# Fitting a nanobody to a DUF4440 domain, swap by swap

The surface this nanobody covered, on a DUF4440 domain-containing protein, was built mostly from helices and a short loop, with a strand along one edge. Leucine, valine and threonine side chains formed a largely nonpolar patch, bordered by negatively charged aspartates.

Target sequence: MTQAQELDIDAIKATISELENKRYTAIVDGDLDTFASCCHPNLVYTHSDGSRDTVDSYLNKVTSGFYVYHRIDHPTEDILVSGDTAIVVGEMNASITANGNEKELVNNSIAVWVKENDQWLLLAYQPTPRPSH

Starting nanobody: QVQLVESGGGLVQAGGSLRLSCAASGSTSSLAMMGWYRQAPGKERELVAAISIRGSYTYYADSVKGRFTISRDNAKNTVYLQMNSLKPEDTAVYYCAAREKGRPSPYWGQGTQVTVSS

Here is the predicted structure of the unmutated complex.
């Protein structure tokens, strides 16, 4: 890898880190327009219970209060960049209410970002519960 | 803190229409969603409709889809519920609700009675 390619990848990782902060902050704040602006129209959003949503069905559930996010800690372990794809390897640890039930989530997560028309968009998200040990 | 004031309830014949209003005041910059719940005698309070604070996303209970429309006047922090084709089953106390960012429990209005006679 050349020195110029390393600088480009570092810039991409910084951009992806900002977008990850933006999307998580937006969902805690209920700023659904900002969250949607981060999303690819074909987003597959998977929840830790295995259920799946599109952008629209997810935001309908947030609007109705089916999902309420009180706090999200999302440390990044790595960002893997390959061409126009960036994969965030990290955690998603959250205090939420889901369908009226308060829950604490402790997850590993994968988020897939793709670059289209000079814009990075979230294409897939999937958390996996970590063992309680 | 947030205060909610409802208006527009009343008595209407089946098939008629009513428009509820809810004005929010206080620390309204902290709000993420506003909506309407209803509670009939002997029943649990149920969500009827909700709208995101910027108005782009809405939710409707299946029982009211196509008949009720939620909307928001962003300049006045006021949410409206247009209720058309009313049925006796819509009879309830309707409560305005507003949820703050990151908080599970909404603020509640005082409630307004809607009675639909057959």
């Amino acid at each position: 890898m050349t020195q110029a390619q390393e600088l480009d990848i570092d810039a991409i990782k910084a951009t992806i880190s900002e977008l990850e902060n933006k999307r998580y902050t937006a969902i805690v704040d209920g700023d659904l327009d900002t969250f949607a602006s981060c999303c690819h129209p074909n987003l597959v959003y998977t929840h830790s219970d295995g259920s799946r949503d599109t952008v629209d069905s997810y935001l309908n559930k947030v609007t109705s209060g089916f999902y309420v996010y009180h706090r999200i800690d999302h440390p990044t372990e790595d960002i893997l960049v390959s061409g126009d794809t960036a994969i965030v390897v990290g955690e998603m640890n959250a205090s939420i209410t889901a369908n009226g039930n308060e829950k604490e989530l402790v997850n590993n997560s994968i988020a897939v970002w793709v670059k289209e028309n000079d814009q990075w968009l979230l294409l897939a998200y999937q958390p996996t519960p970590r063992p309680s040990h | 803190q947030v205060q909610l004031v409802e208006s527009g309830g009343g008595l209407v014949q089946a098939g008629g229409s009513l428009r509820l209003s809810c004005a929010a005041s206080g620390s309204t910059s902290s709000l993420a969603m506003m909506g309407w719940y209803r509670q009939a005698p002997g029943k649990e309070r149920e969500l009827v409709a909700a709208i995101s604070i910027r108005g782009s996303y809405t939710y409707y209970a299946d029982s009211v889809k196509g008949r009720f429309t939620i909307s928001r006047d962003n300049a006045k922090n006021t949410v409206y519920l247009q209720m058309n084709s009313l049925k006796p089953e819509d009879t309830a106390v309707y409560y305005c609700a507003a949820r703050e960012k990151g908080r599970p429990s909404p603020y509640w209005g005082q409630g307004t009675q809607v009675t639909v006679s057959s």

Residues are numbered sequentially along each chain, not by an antibody scheme. At the start, binder M33 in CDR1 rested on target L32, V62 and T63. In CDR2, Y57 lay against target L32, A36 and L59, and R54 formed a salt bridge with target D31. In CDR3, the backbone of G102 hydrogen-bonded to target V28 and H70.

A script chose the swaps, and each step applied them to the incumbent, the best design so far. Every structure and outcome here came from computation, not from an assay.

## Step 1: S56G and Y59Q

With S56G and Y59Q on the binder, predicted affinity fell far below that of the starting design. In CDR2, S56 had hydrogen-bonded to target D33, and Y59 had leaned on target S64. The variant, lacking both the serine hydroxyl and the aromatic ring, could not be placed reliably, and either loss may have been responsible.

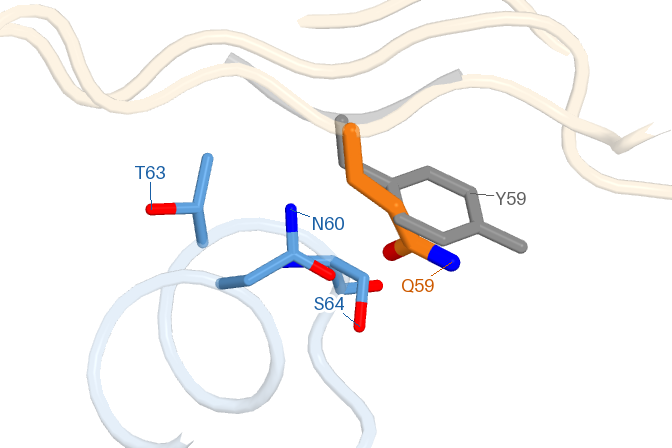
Y59Q laid onto the earlier pose, with the old side chain gray, the new one orange and target N60, T63 and S64 blue. Dashes in these pictures mark polar contacts in a single prediction; the text goes by what most predictions agree on, which may be fewer bonds.

## Step 2: Y57F

Modelled engagement of the target by the Y57F variant intensified. The ring kept target L32 and L59, left A36, and reached N60 and T63. As the pose shifted, binder S52 and the I53 backbone gained hydrogen bonds to target D33, while some packing was lost, including binder M33 on target V62. Shedding the hydroxyl probably let the ring settle better on this nonpolar patch. Y57F was carried forward.

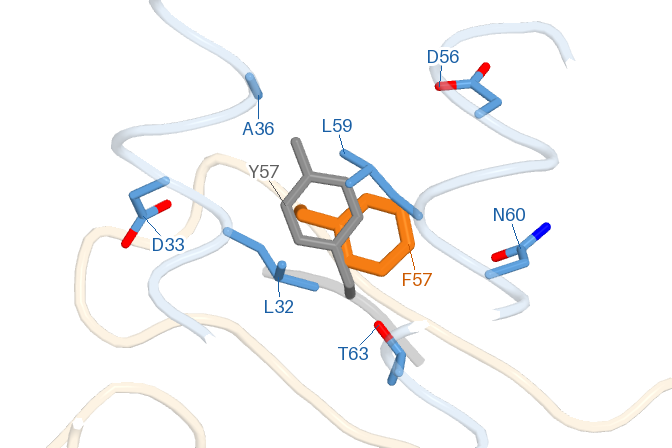
Y57F among target L32, A36, L59, N60 and T63.

## Step 3: K101F and G102S

The prediction for K101F with G102S was severely impaired binding. In the incumbent's CDR3, K101 had formed a salt bridge with target D31, and G102 a backbone hydrogen bond with target D29. No dependable pose emerged for the variant. Phenylalanine cannot pair with an acid, and serine restricts the backbone more than glycine, so both were plausible culprits.

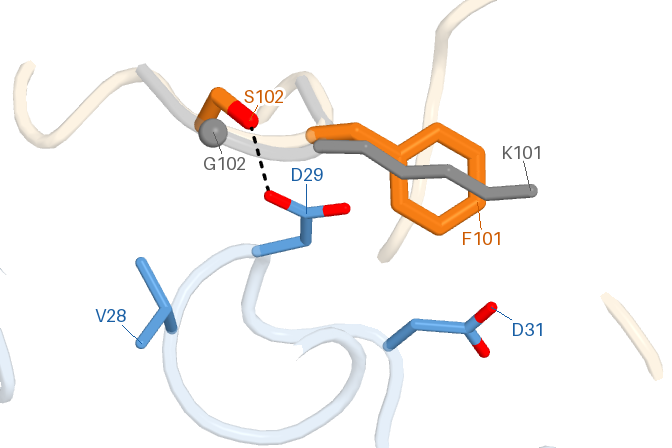
K101F and G102S beside target V28, D29 and D31.

## Step 4: F57T and P106Q

The variant carrying F57T and P106Q behaved as a badly compromised binder in the model. Its position on the target was uncertain. Binder P106 in CDR3 had made no lasting contact, so suspicion fell on threonine being too short to replace the ring against target L32 and L59. Losing the proline could also have altered the loop.

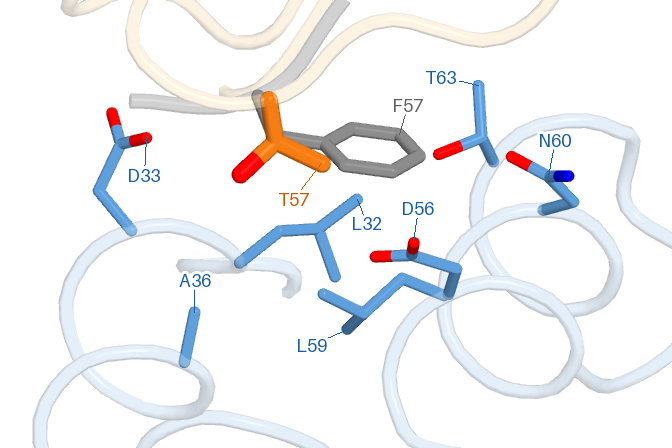
F57T facing target L32, L59, N60 and T63.

## Step 5: G55D

The binder with G55D was expected to bind far less avidly than the incumbent. G55 in CDR2 had only grazed target D33, yet replacing it left no trustworthy pose. The loop may have needed glycine's small size or backbone freedom, and a negative charge beside target D33 could have added to the trouble.

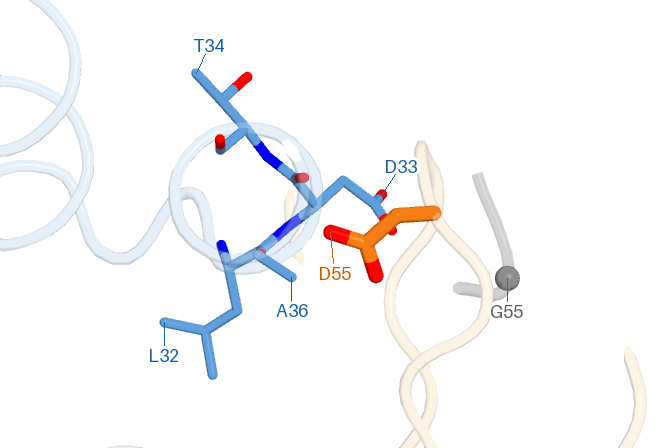
G55D overlaid on the earlier pose, near target L32, D33, T34 and A36.

## Step 6: A50T and R54K

With A50T and R54K made, recognition of the target was predicted to continue about unaltered. The pose, however, was different. Binder A50 had brushed target T63, and R54 had hydrogen-bonded to target D33 and T34. Now T50 lightly touched target P75, and K54 formed a salt bridge with target D78. A tie reached in another pose said little about the original site, and neither swap was kept.

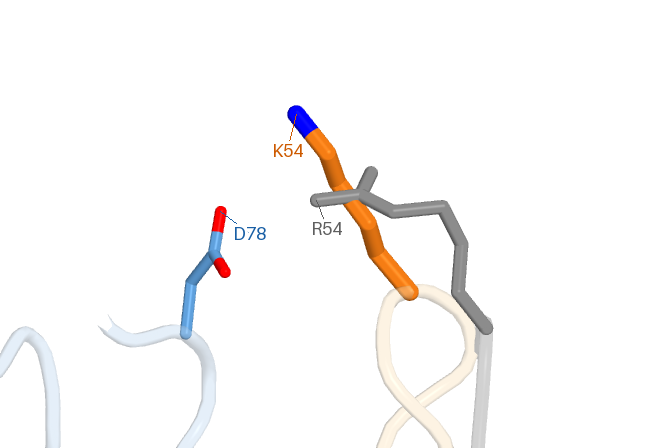
R54K beside target D78, with the old binder laid onto the new pose.

## Step 7: F57L and G102K

With F57L and G102K on the binder, computed affinity dropped steeply relative to the incumbent. One swap removed the flat ring lying on target L32 and L59. The other put a long, charged side chain where the binder's backbone had met target D29. The variant found no convincing placement, and the two effects could not be separated.

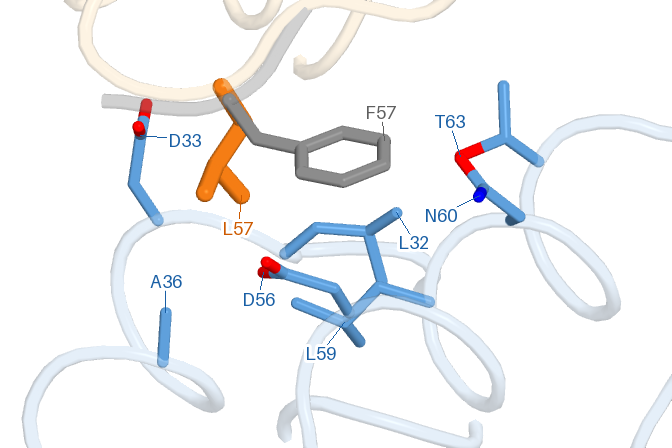
F57L superimposed on the earlier pose, with target L32, L59, N60 and T63.

## Step 8: G55Y and G102A

Predicted engagement by the G55Y and G102A variant waned sharply. The binder glycines had sat next to target D33 and D29, respectively, and without them the pose was unresolved. Tyrosine adds much bulk and alanine very little, but both limit backbone angles, which one or both loops may not have tolerated.

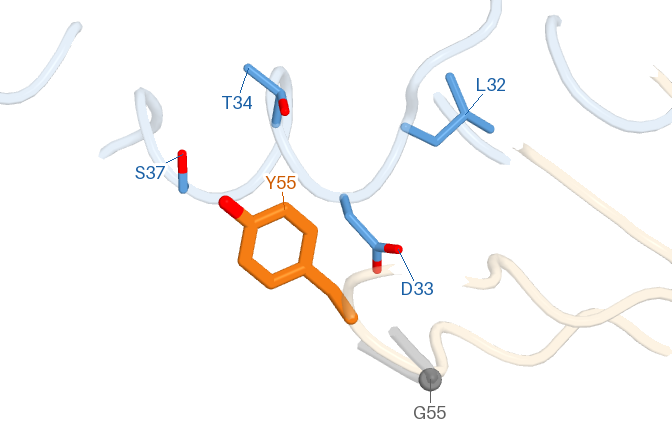
G55Y set onto the earlier pose, near target L32, D33, T34 and S37.

## Step 9: M33F and P104A

The model's verdict on M33F with P104A was greatly improved binding. In the incumbent, M33 had packed only against target L32, whereas F33 spread across G30, L32, V62 and T63. In CDR3, P104 had lacked a stable partner, whereas A104 rested on target V68 and T97.

The pose shifted too. Binder R54 regained its salt bridge with target D31 and binder A50 returned to target T63, while the hydrogen bonds from binder S52 and I53 disappeared. The broad ring may have covered the patch better, and alanine may have let CDR3 relax onto the strands, but neither swap was tested alone. Both were carried forward.

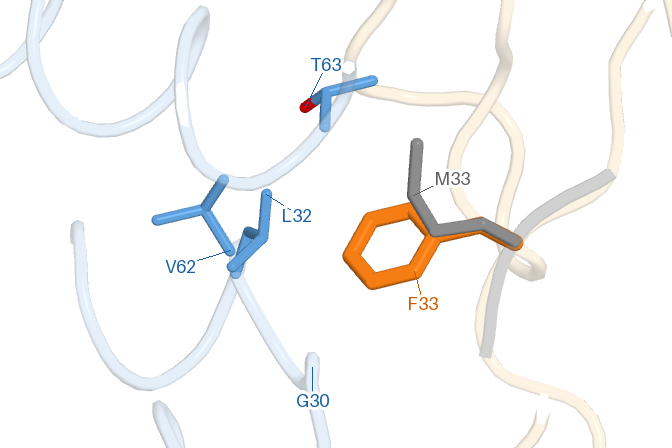
M33F against target G30, L32, V62 and T63, with the old binder laid onto the new pose.

## Step 10: Y59L

The Y59L binder was predicted to hold the target much less avidly than the new incumbent. Tyrosine had covered target T63 and S64, while leucine touched N60 and S64. Elsewhere, binder G102 lost its backbone hydrogen bond to target V28, and R54 its packing on target D33. New polar contacts from binder R99 and K101 apparently did not compensate, suggesting that the tyrosine helped seat the wider interface.

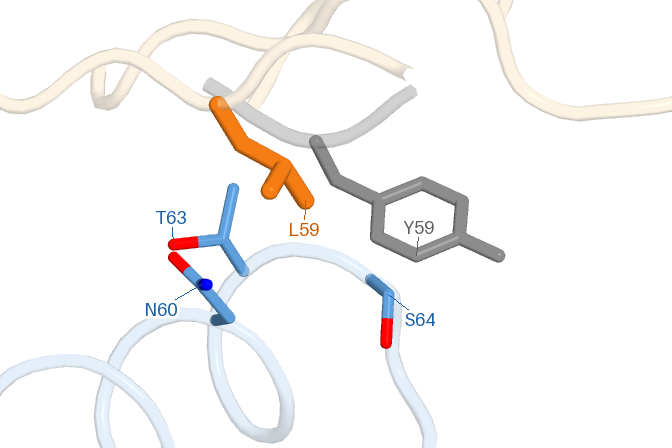
Y59L next to target N60, T63 and S64.

## Step 11: G102L

Once G102L was made, modelled recognition of the target deteriorated drastically. The glycine's backbone had hydrogen-bonded to target V28 and H70, and the leucine variant had no credible pose. This swap isolated the position, and it suggested that such a close backbone approach needed glycine's flexibility or its lack of a side chain.

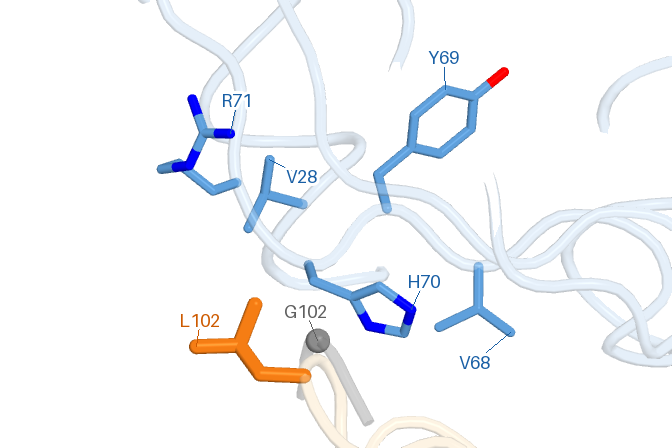
G102L placed on the earlier pose, among target V28, V68, Y69 and H70.

## Step 12: F57S and K101W

With F57S and K101W on the binder, predicted affinity sank far below the incumbent's. F57 had lain on target L32, D33 and L59, and K101 against target D29. The variant's contacts could not be established. Small, polar serine was probably a poor cover for the leucines, and tryptophan brought bulk without a positive charge to the acidic border.

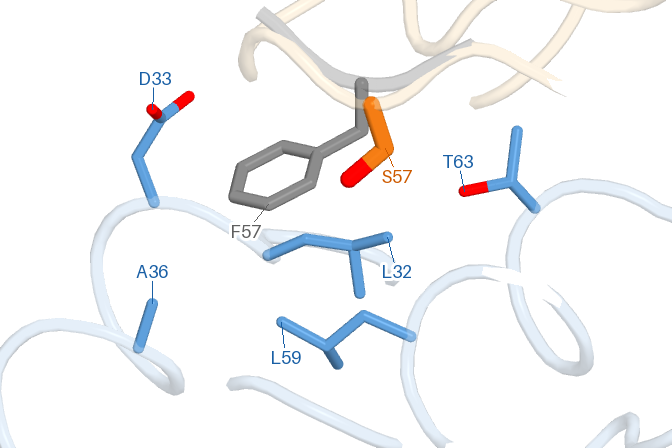
F57S mapped onto the earlier pose, facing target L32, D33 and L59.

## Step 13: F33L and S52L

Computed engagement by the F33L and S52L variant weakened greatly. Binder F33 had spanned target G30, L32, V62 and T63, while S52 had just skimmed T63. No reliable pose remained. Leucine may have been too small to replace the ring, too large to replace the serine, or both.

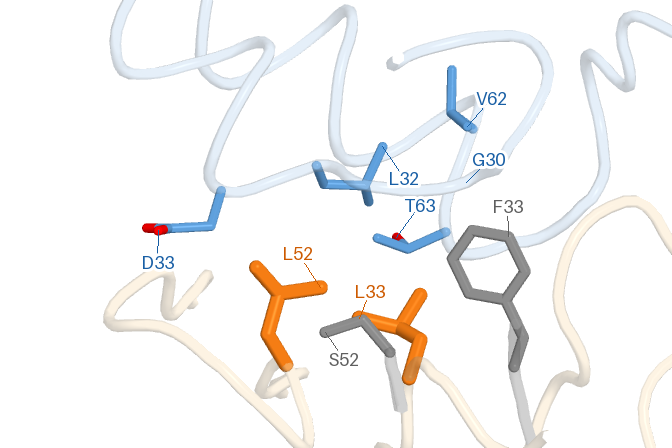
F33L and S52L with target G30, L32, V62 and T63.

## Step 14: A32Y and A50P

For A32Y with A50P, the model returned heavily impaired binding. Binder A32 had made glancing contact with target D29 and G30, and A50 had sat against target T63. The variant could not be positioned with confidence. Tyrosine might have crowded the target's loop, while proline, which lacks a backbone amide hydrogen, might have disturbed the nanobody's own fold.

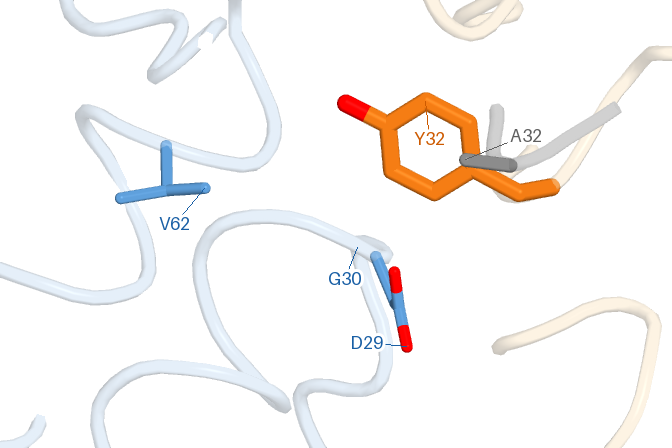
A32Y near target D29, G30 and V62.

## Step 15: S52L and G102V

The variant with S52L and G102V behaved, in prediction, as a far poorer binder. S52 had been at the edge of contact with target T63, and G102 had bonded to target V28 and H70. The new pose was too uncertain to read. Branched valine fitted the pattern of trouble at binder position 102, though S52L may have contributed.

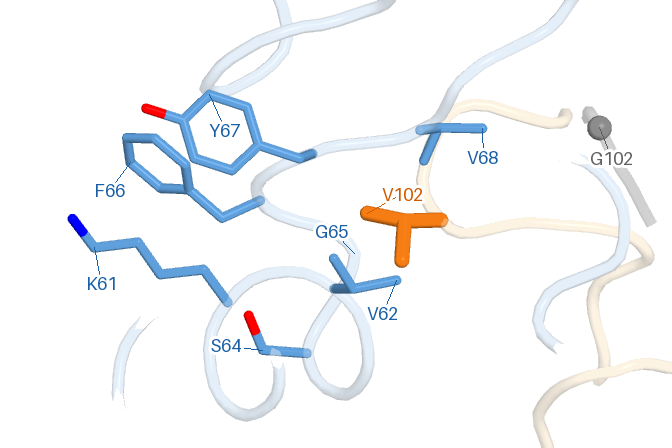
G102V transferred onto the earlier pose, with target V62, S64, G65 and V68.

## Step 16: R54K and R103S

The binder with R54K and R103S was expected to bind more avidly than the incumbent. R54 had formed salt bridges with target D31 and D33, and K54 kept only the one to D31. In CDR3, S103 merely grazed target V68 and H70, as the arginine had. These contacts did not explain the gain, and neither swap could be credited alone. Both were carried forward.

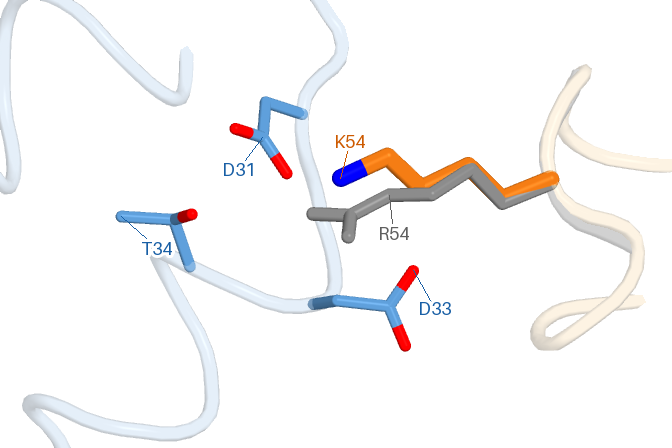
R54K beside target D31, D33 and T34.

## Step 17: F57L

With F57L made on its own, predicted recognition of the target deteriorated sharply. Leucine still reached target L32 and L59 but no longer packed against D33. A nonpolar side chain alone was apparently insufficient, and the ring's breadth and flatness probably mattered. The incumbent kept F57.

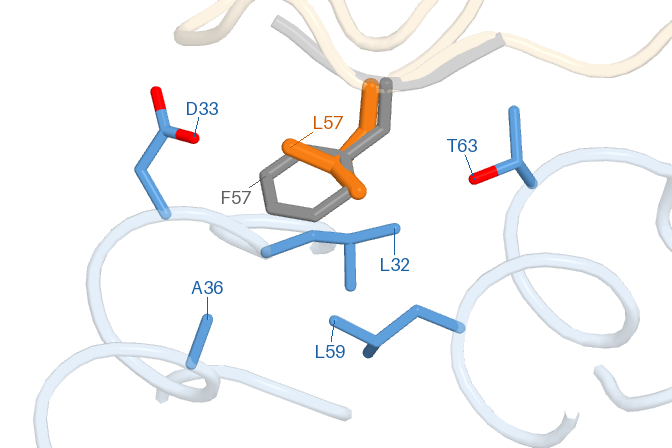
F57L against target L32, D33 and L59.

## What this target wants from a binder

The best design came from step 16 and carried M33F, R54K, Y57F, R103S and P104A. It was predicted to bind far better than the start, with a confidently modelled interface.

Final sequence: QVQLVESGGGLVQAGGSLRLSCAASGSTSSLAFMGWYRQAPGKERELVAAISIKGSFTYYADSVKGRFTISRDNAKNTVYLQMNSLKPEDTAVYYCAAREKGSASPYWGQGTQVTVSS

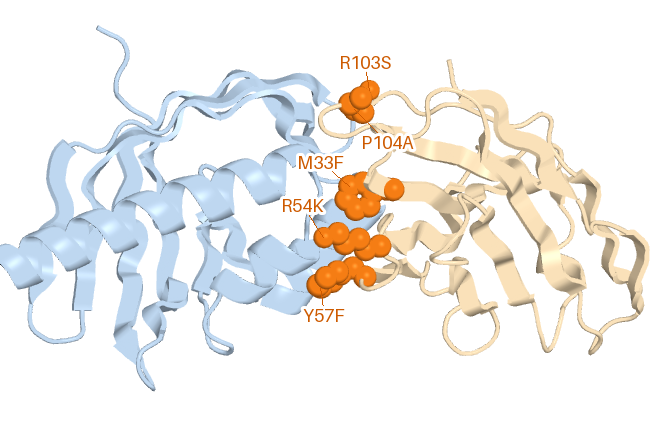
The final complex, with the target pale blue, the binder pale orange and side chains that differ from the start as orange spheres.

The predictions favored an aromatic core: binder F33 over target G30, L32, V62 and T63, F57 over target L32 and L59, and Y59 over target T63 and S64. Single swaps supported phenylalanine at 57 and tyrosine at 59. The evidence for F33 was shared with A104, a small side chain resting on target V68 and T97.

Around that core, the favored design met the acidic border with positive charges and a hydroxyl: binder K54 paired with target D31, K101 with target D29, and S56 with target D33. It also engaged the target's backbone, through binder R99 at target V62 and T63, and binder G102 at target V28.

The predictions disfavored trading the aromatic rings for leucine or polar side chains, and replacing the glycine at binder position 55 or 102. Several of those swaps were tried only in pairs, but the overall preference was consistent: rings on the nonpolar patch, lysines beside the aspartates, and glycines where the loops passed close to the target.